Engineer: The target is a YolD-like family protein from Marinococcus, with this sequence: MNEEQKTIARIIAAEWEKETEDWKQKERLLRKAWAEKHELRLYWKNEENTVVTIGTCTYIDHIKRLIHWKDEQGSYYNVSFEQILSVEKGRGDS

The starting design is a 64-residue minibinder: SMVRMLKRLQRKNFPEYAKDFEEPFEEAEAAGENGLFVLARRVKSLPQEIQDVFGKLLKMALNQ

Computed backbone of the complex, before any changes:
């Protein structure tokens, strides 16, 4: 095994760990909001656009790697883990 | 190769996931020099549980 392969593996491993930690933080917020019965603000990519929606996560599918999202209008979306840019508490200030 | 080392480590340390990694390793081995990139890309499309195992395999291989 040459040094180039080792370098590539180190890069992949570091990115893999960071992405895993980033997702675990997002998942914690999703689960906490569900337990506390409050809405979230979801920043996510819909094709080429960044969209922001207020709503709730009703299910996390770890096999398909997506969440079921319900917005304020009652519309449902399947939002993949990769589409989720950021998750914040929605209207907890009120 | 790194791919073959990862395959050996998977079979030794996580044999319960052998079916989940069978196609990914076959594809990676077929890709030759690009095998590690092919493997990582393919595993990224799998359930999170499998991705977590792959992360552990990468760490193990780098400590060899």
């Amino acid at each position: 095994m040459n040094e180039e392969q080792k370098t590539i593996a180190r890069i992949i491993a570091a990115e893999w760990e960071k992405e895993t930690e980033d997702w675990k933080q997002k998942e914690r917020l999703l689960r906490k909001a569900w337990a506390e019965k409050h809405e979230l603000r979801l920043y996510w990519k819909n094709e080429e656009n960044t969209v922001v929606t207020i709503g709730t996560c009703t299910y996390i599918d770890h096999i398909k790697r997506l969440i079921h999202w319900k917005d304020e209008q009652g519309s449902y979306y399947n939002v993949s883990f990769e589409q989720i840019l950021s998750v914040e508490k929605g209207r907890g200030d009120s | 190769s790194m791919v073959r080392m990862l395959k050996r480590l998977q079979r030794k340390n996580f044999p319960e996931y052998a079916k989940d990694f069978e196609e990914p390793f076959e594809e990676a081995e077929a890709a030759g020099e690009n095998g590690l990139f092919v493997l990582a890309r393919r595993v990224k499309s799998l359930p999170q549980e499998i991705q977590d195992v792959f992360g552990k395999l990468l760490k193990m291989a780098l400590n060899q």

Where does it sit on the target?

Analyst: All structures and binding effects here are computed, and none is measured. The binder lies along the target's N-terminal helix. Binder Met2 and Met5 cover the start of that chain, while Leu36, Phe37 and Ala40 in binder helix 3, with Leu58 and Leu62 in helix 4, cover a nonpolar strip formed by target Ile8, Ala9, Ile12 and Ala13. Binder Val43, Lys44, Gln51 and Phe54 surround target Trp16. Binder Pro47 and Gln48, where a loop leads into helix 4, reach a second patch at target His62, Ile63 and Arg65.

Engineer: With that design as the current lead, what does Q48G/L58V do?

Analyst: It gives a large predicted loss. In the lead, binder Gln48 hydrogen-bonds to target Arg65 and, backbone to backbone, to target His62. Binder Leu58 rests on target Ile12 and Ala13. Glycine removes a side chain and valine shortens one, so both patches may suffer, but the mutant cannot be placed reliably and neither mutation can be singled out.

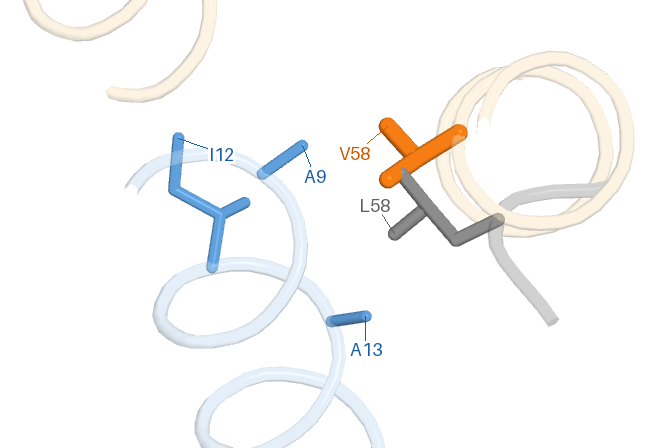
Binder mutation L58V is shown near target Ala9, Ile12 and Ala13, with the old side chain gray, the new one orange and target residues blue. Only one of the repeated predictions is pictured each time, with dashes for its possible hydrogen bonds; the text follows the consensus of the predictions, so the two can differ.

Engineer: What about L46W?

Analyst: It is expected to reduce affinity sharply. Binder Leu46, in the loop between helices 3 and 4, only grazes target Arg65, and with tryptophan there is no dependable model of the complex. So faint a contact does not explain the loss, though the bulky ring may disturb the loop.

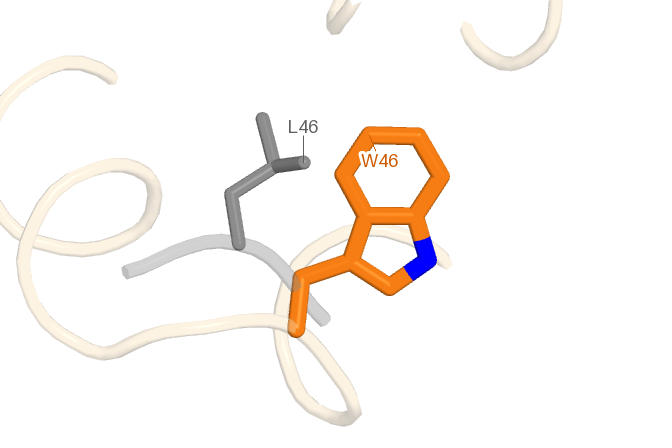
Binder mutation L46W is shown, with no target residue near enough to draw.

Engineer: How does P47R fare, one position along?

Analyst: Predicted binding is reduced. Binder Pro47 leans on target Ile63, whereas arginine finds no lasting partner. A long, charged side chain is probably a poor substitute for a compact ring against that nonpolar residue.

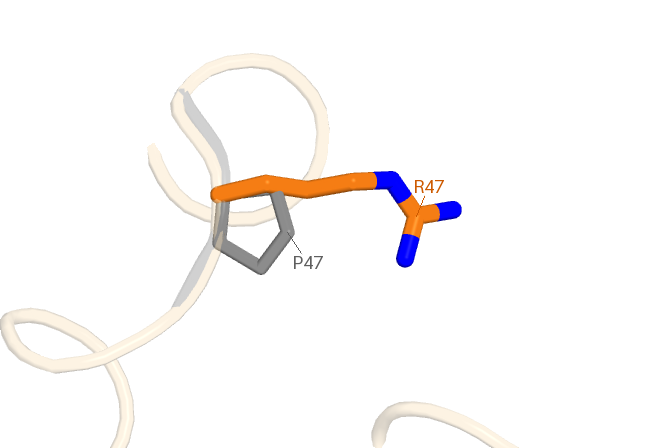
Binder mutation P47R is shown with the old binder laid onto the new pose and no target residue close enough to draw.

Engineer: And F37Y/G55L?

Analyst: The pair is expected to hurt, so the lead stays. Binder Tyr37 touches target Ile8 as phenylalanine does. In helix 4, binder Gly55 hardly reaches target Trp16, while leucine presses on target Ala13, Trp16 and Glu17. Binder Leu62 also gains target Lys6. However, binder Gln51 loses its backbone hydrogen bond with target Trp16, and binder Pro47 leaves target Ile63. Added bulk may shift the binder away from contacts it already has.

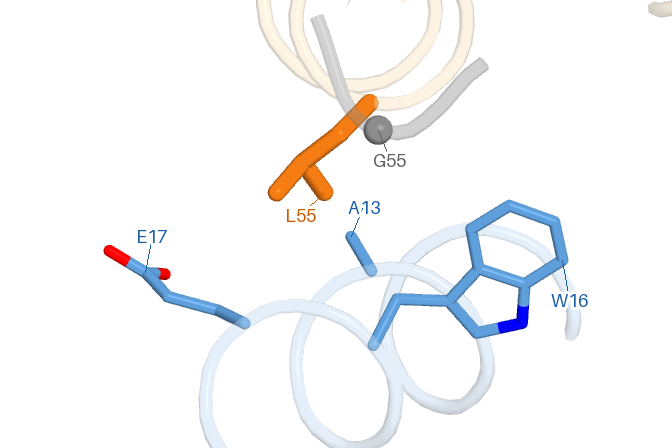
Binder mutation G55L is shown beside target Ala13, Trp16 and Glu17.

Engineer: What happens with P24A/F37I?

Analyst: This mutant is far less likely to bind, by the model. Binder Pro24, in helix 2, has no stable contact with the target, while binder Phe37 lies against target Ile8. The mutant's placement is too uncertain to read new contacts from. Losing the aromatic ring could matter, as could a change in the binder's own fold.

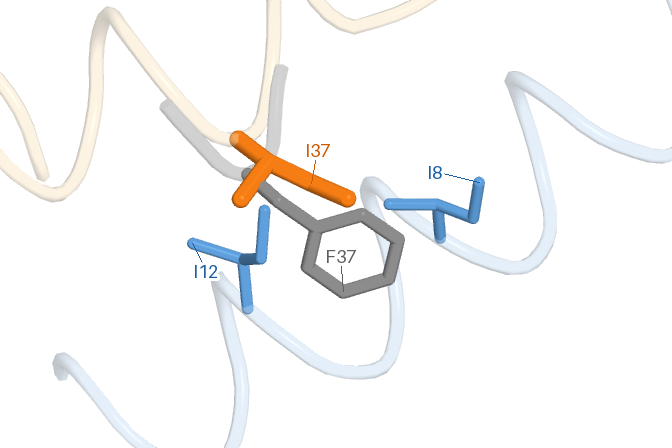
Binder mutation F37I is shown with target Ile8 and Ile12.

Engineer: What does F37L do by itself?

Analyst: It brings a predicted loss. Leucine at binder position 37 still meets target Ile8, so the contacts give no clear reason. A broad, flat ring may cover this surface better than a smaller aliphatic group.

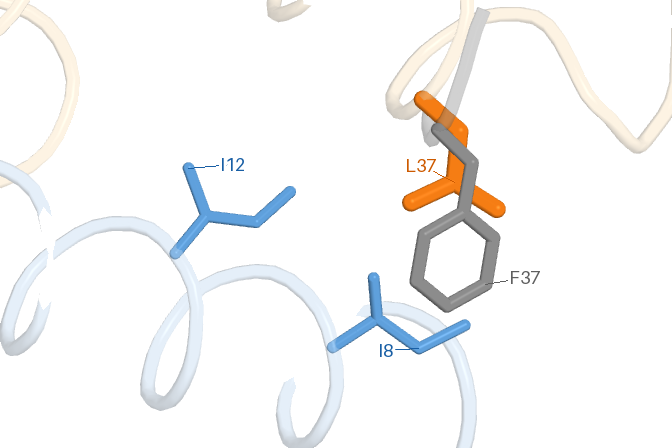
Binder mutation F37L is shown next to target Ile8 and Ile12.

Engineer: And F37Y by itself?

Analyst: It is expected to enhance affinity, and this mutant becomes the current lead. Binder Tyr37 keeps target Ile8 and also reaches Ile12, while binder Lys59 adds packing against its salt-bridge partner, target Glu17. Tyrosine retains the ring and extends it with a hydroxyl, which may improve coverage of the strip. This also points to G55L as the burden in the earlier pair.

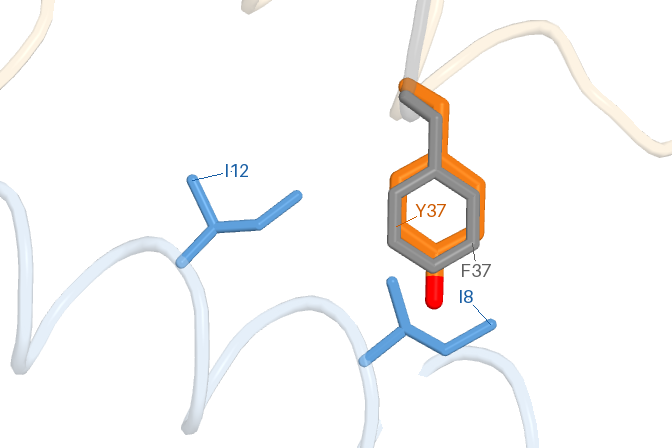
Binder mutation F37Y is shown with target Ile8 and Ile12.

Engineer: With Tyr37 carried forward, how does L46S/P47V compare?

Analyst: Predicted binding is greatly reduced. The binder loop gives up its light touch on target Arg65 and its packing on target Ile63, and neither new residue settles against the target. The backbone hydrogen bond from binder Gln48 to target His62 goes too, as does the packing of binder Gln51 on target Arg65 and binder Leu58 on target Trp16. The altered loop may reposition helix 4.

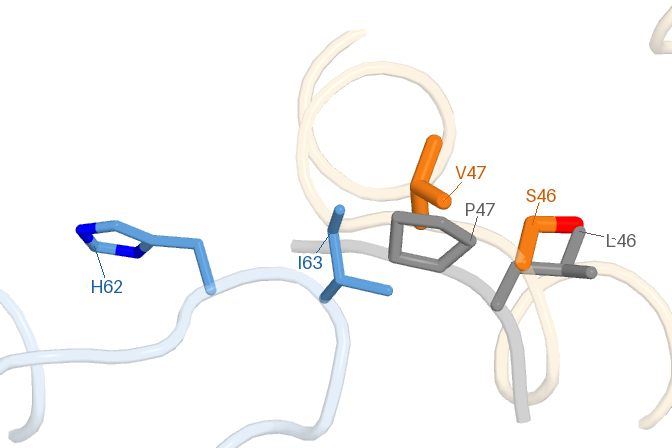
Binder mutations L46S/P47V are shown near target His62 and Ile63.

Engineer: What about P47T alone?

Analyst: It is expected to hurt badly. Threonine preserves the contact with target Ile63, yet binder Gln48 again loses its backbone bond to target His62. Binder Met2 trades target Met1 for Lys6, and binder Lys59 stops packing on target Glu17. Threonine and valine both branch close to the backbone, which may favor a loop shape unsuited to that hydrogen bond.

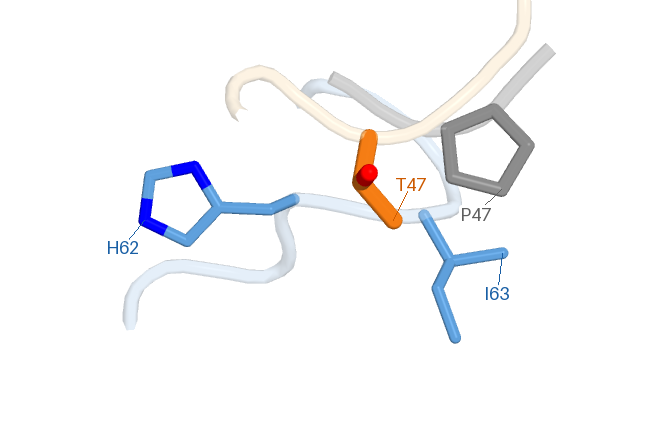
Binder mutation P47T is shown beside target His62 and Ile63.

Engineer: How does K44M turn out?

Analyst: The result is a large predicted loss. Binder Lys44, in helix 3, lies against target Trp16 and forms a salt bridge with target Glu19. Methionine offers a similar nonpolar stem without the charge. The missing salt bridge is a plausible cause, although the mutant has no trustworthy bound arrangement to inspect.

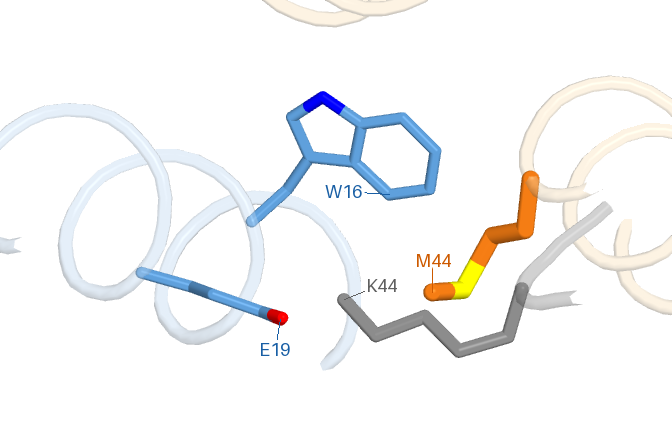
Binder mutation K44M is shown with target Trp16 and Glu19.

Engineer: What does A40R/P47S do?

Analyst: Predicted binding is improved, and both mutations enter the current lead. Binder Ala40 touches only target Ile12. Arginine keeps that contact, extends to target Trp16 and forms a salt bridge with target Glu15. Binder Ser47 merely brushes target His62, Ile63 and Arg65, in place of proline's packing on Ile63. Binder Leu36 gains target Gln5, and both it and binder Tyr37 let go of target Ile12. Arginine's long stem and charged tip seem suited to a nonpolar strip with an acidic edge, but the two mutations' contributions cannot be separated.

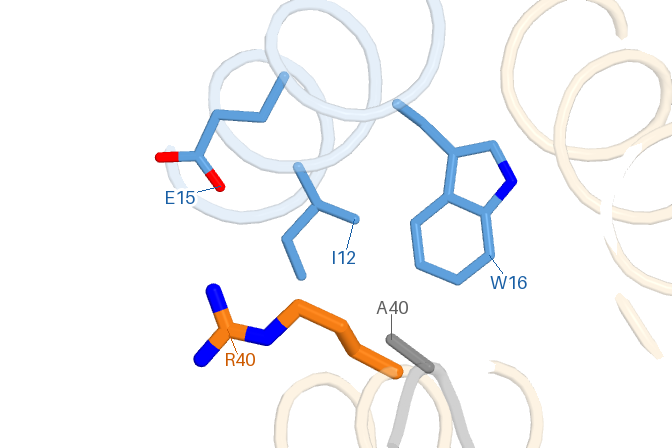
Binder mutation A40R is shown with target Ile12, Glu15 and Trp16.

Engineer: From that lead, what about L36V/K59P?

Analyst: It is expected to reduce affinity substantially. Binder Leu36 spans target Gln5, Ile8 and Ala9, whereas valine meets only Ile12. Proline at binder position 59 gives up lysine's packing and salt bridge with target Glu17. Binder Tyr37 regains target Ile12, but binder Met2 loses a backbone hydrogen bond with target Gln5, and binder Met5 and Gln48 part from target Met1 and Trp23, respectively. Proline may distort helix 4, and the shorter valine may add to the damage.

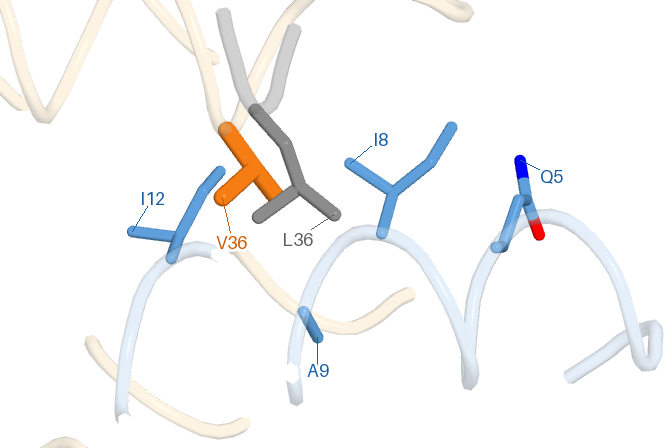
Binder mutation L36V is shown near target Gln5, Ile8, Ala9 and Ile12.

Engineer: And E26R/E49P?

Analyst: That is a predicted gain, and the mutant takes over as the current lead. Binder position 26, in helix 2, has no persistent target contact with either side chain. Binder Glu49 has none either, but proline there rests against target His62, while binder Gln48 loses its contact with target Trp23. Position 49 is in the first turn of helix 4, where proline is usually much easier to accommodate than farther along, and it may steady this end. The pair also makes the binder more positive, so the new contact need not be the whole explanation.

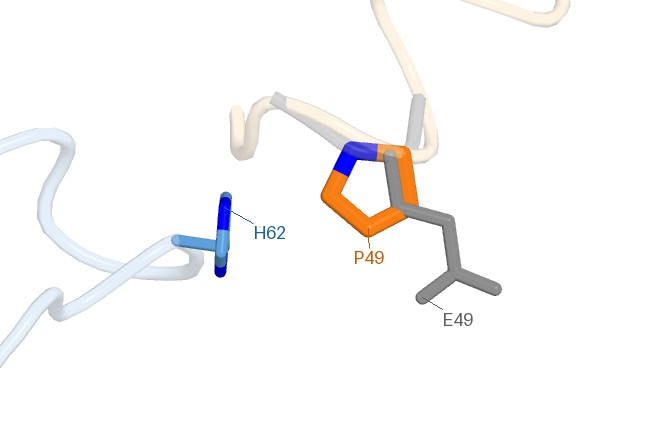
Binder mutation E49P is shown beside target His62.

Engineer: Keeping those two, how does L46A compare?

Analyst: Predicted binding is essentially unchanged, and the lead keeps Leu46. Alanine, like leucine, only skims target Arg65. The leucine side chain seems to contribute little, so the trouble with tryptophan more likely comes from what it adds than from what it replaces.

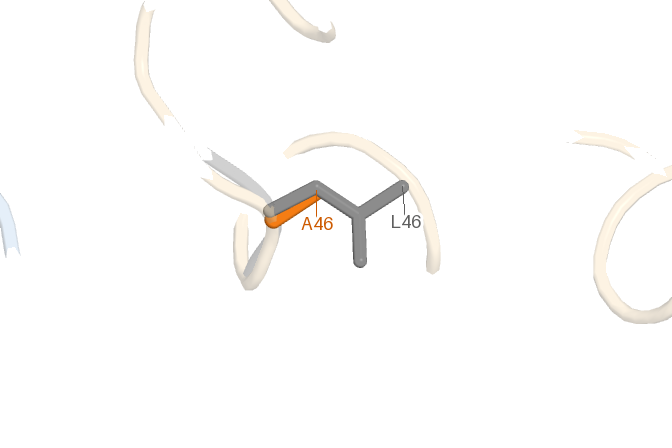
Binder mutation L46A is shown, with no target residue within drawing range.

Engineer: What is the effect of K44V/Q48T?

Analyst: By the model, this mutant is less likely to bind. Binder Val44 still touches target Trp16 but cannot make lysine's salt bridge with target Glu19. Binder Thr48 retains the hydrogen bonds to target His62 and Arg65 and adds one to the His62 backbone, yet lacks glutamine's packing on target Arg65 and Phe81. Binder Phe54 gains target Ile12, while binder Leu36 and Pro49 lose target Gln5 and His62, respectively. The lost charge and reach probably outweigh the extra hydrogen bond.

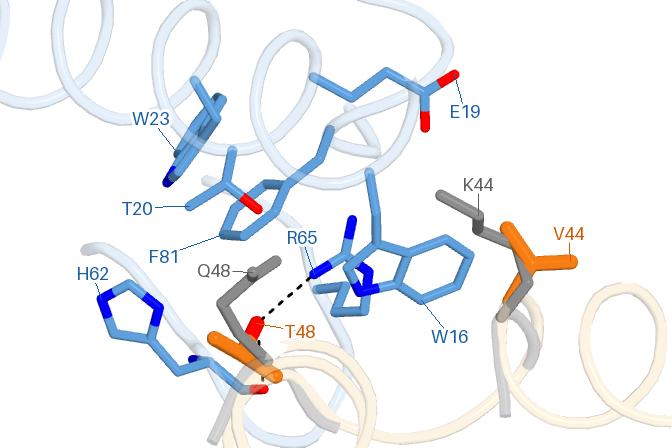
Binder mutations K44V/Q48T are shown with target Trp16, Glu19, Thr20, Trp23, His62, Arg65 and Phe81.

Engineer: How about L46E/G55A?

Analyst: It is expected to hurt. Binder Glu46 stays at the fringe of target Arg65, as leucine does, and forms no salt bridge despite its opposite charge. Binder Ala55 packs against target Trp16, which glycine scarcely touches, but binder Pro49 comes off target His62. As with G55L, filling this space accompanies a loss at the second patch. That suggests glycine allows a closer fit, though the glutamate may also be responsible.

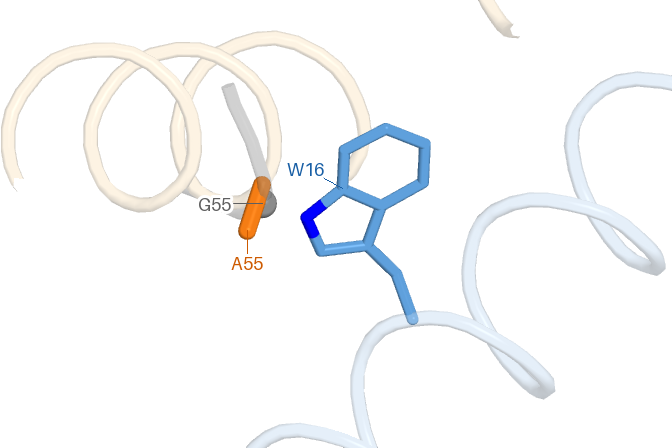
Binder mutation G55A is shown next to target Trp16.

Engineer: Which design comes out best overall?

Analyst: The current lead, carrying E26R/F37Y/A40R/P47S/E49P. It shows a large predicted gain over the start, and its interface is modelled with confidence. Its sequence is: SMVRMLKRLQRKNFPEYAKDFEEPFREAEAAGENGLYVLRRRVKSLSQPIQDVFGKLLKMALNQ

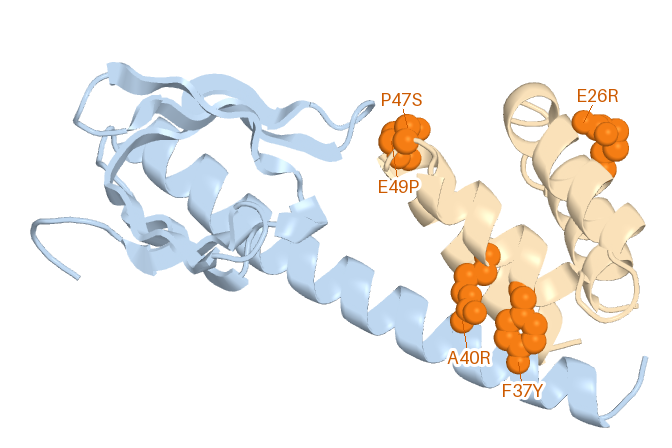
The whole final complex is shown with the target pale blue, the binder pale orange and the side chains that differ from the start as orange spheres.

Engineer: So what does this target want from a binder?

Analyst: The predictions favor nonpolar cover along the target helix from Ile8 to Trp16, supplied by binder Leu36, Val43, Phe54, Leu58 and Leu62, with binder Met2 and Met5 over the target's N-terminus. At binder position 37 they prefer an aromatic ring, with tyrosine ahead of phenylalanine. They also favor designs with long, positive side chains at binder positions 40 and 44, which lie against target Trp16 while reaching target Glu15 and Glu19.

At the second patch, the favored design has binder Gln48 hydrogen-bonded to target His62 and Arg65, binder Pro49 against His62, and binder Gln51 linking target Trp16 and Arg65. Proline or serine at binder position 47 is compatible with that arrangement.

The predictions argue against arginine or a beta-branched residue at binder position 47, tryptophan at 46 and removing the charge at 44. From paired mutations, they also caution against replacing binder Gly55, shortening Leu36 or Leu58, and putting proline deep in helix 4. A new contact is not expected to help by itself if it costs the packing and hydrogen bonds already in place.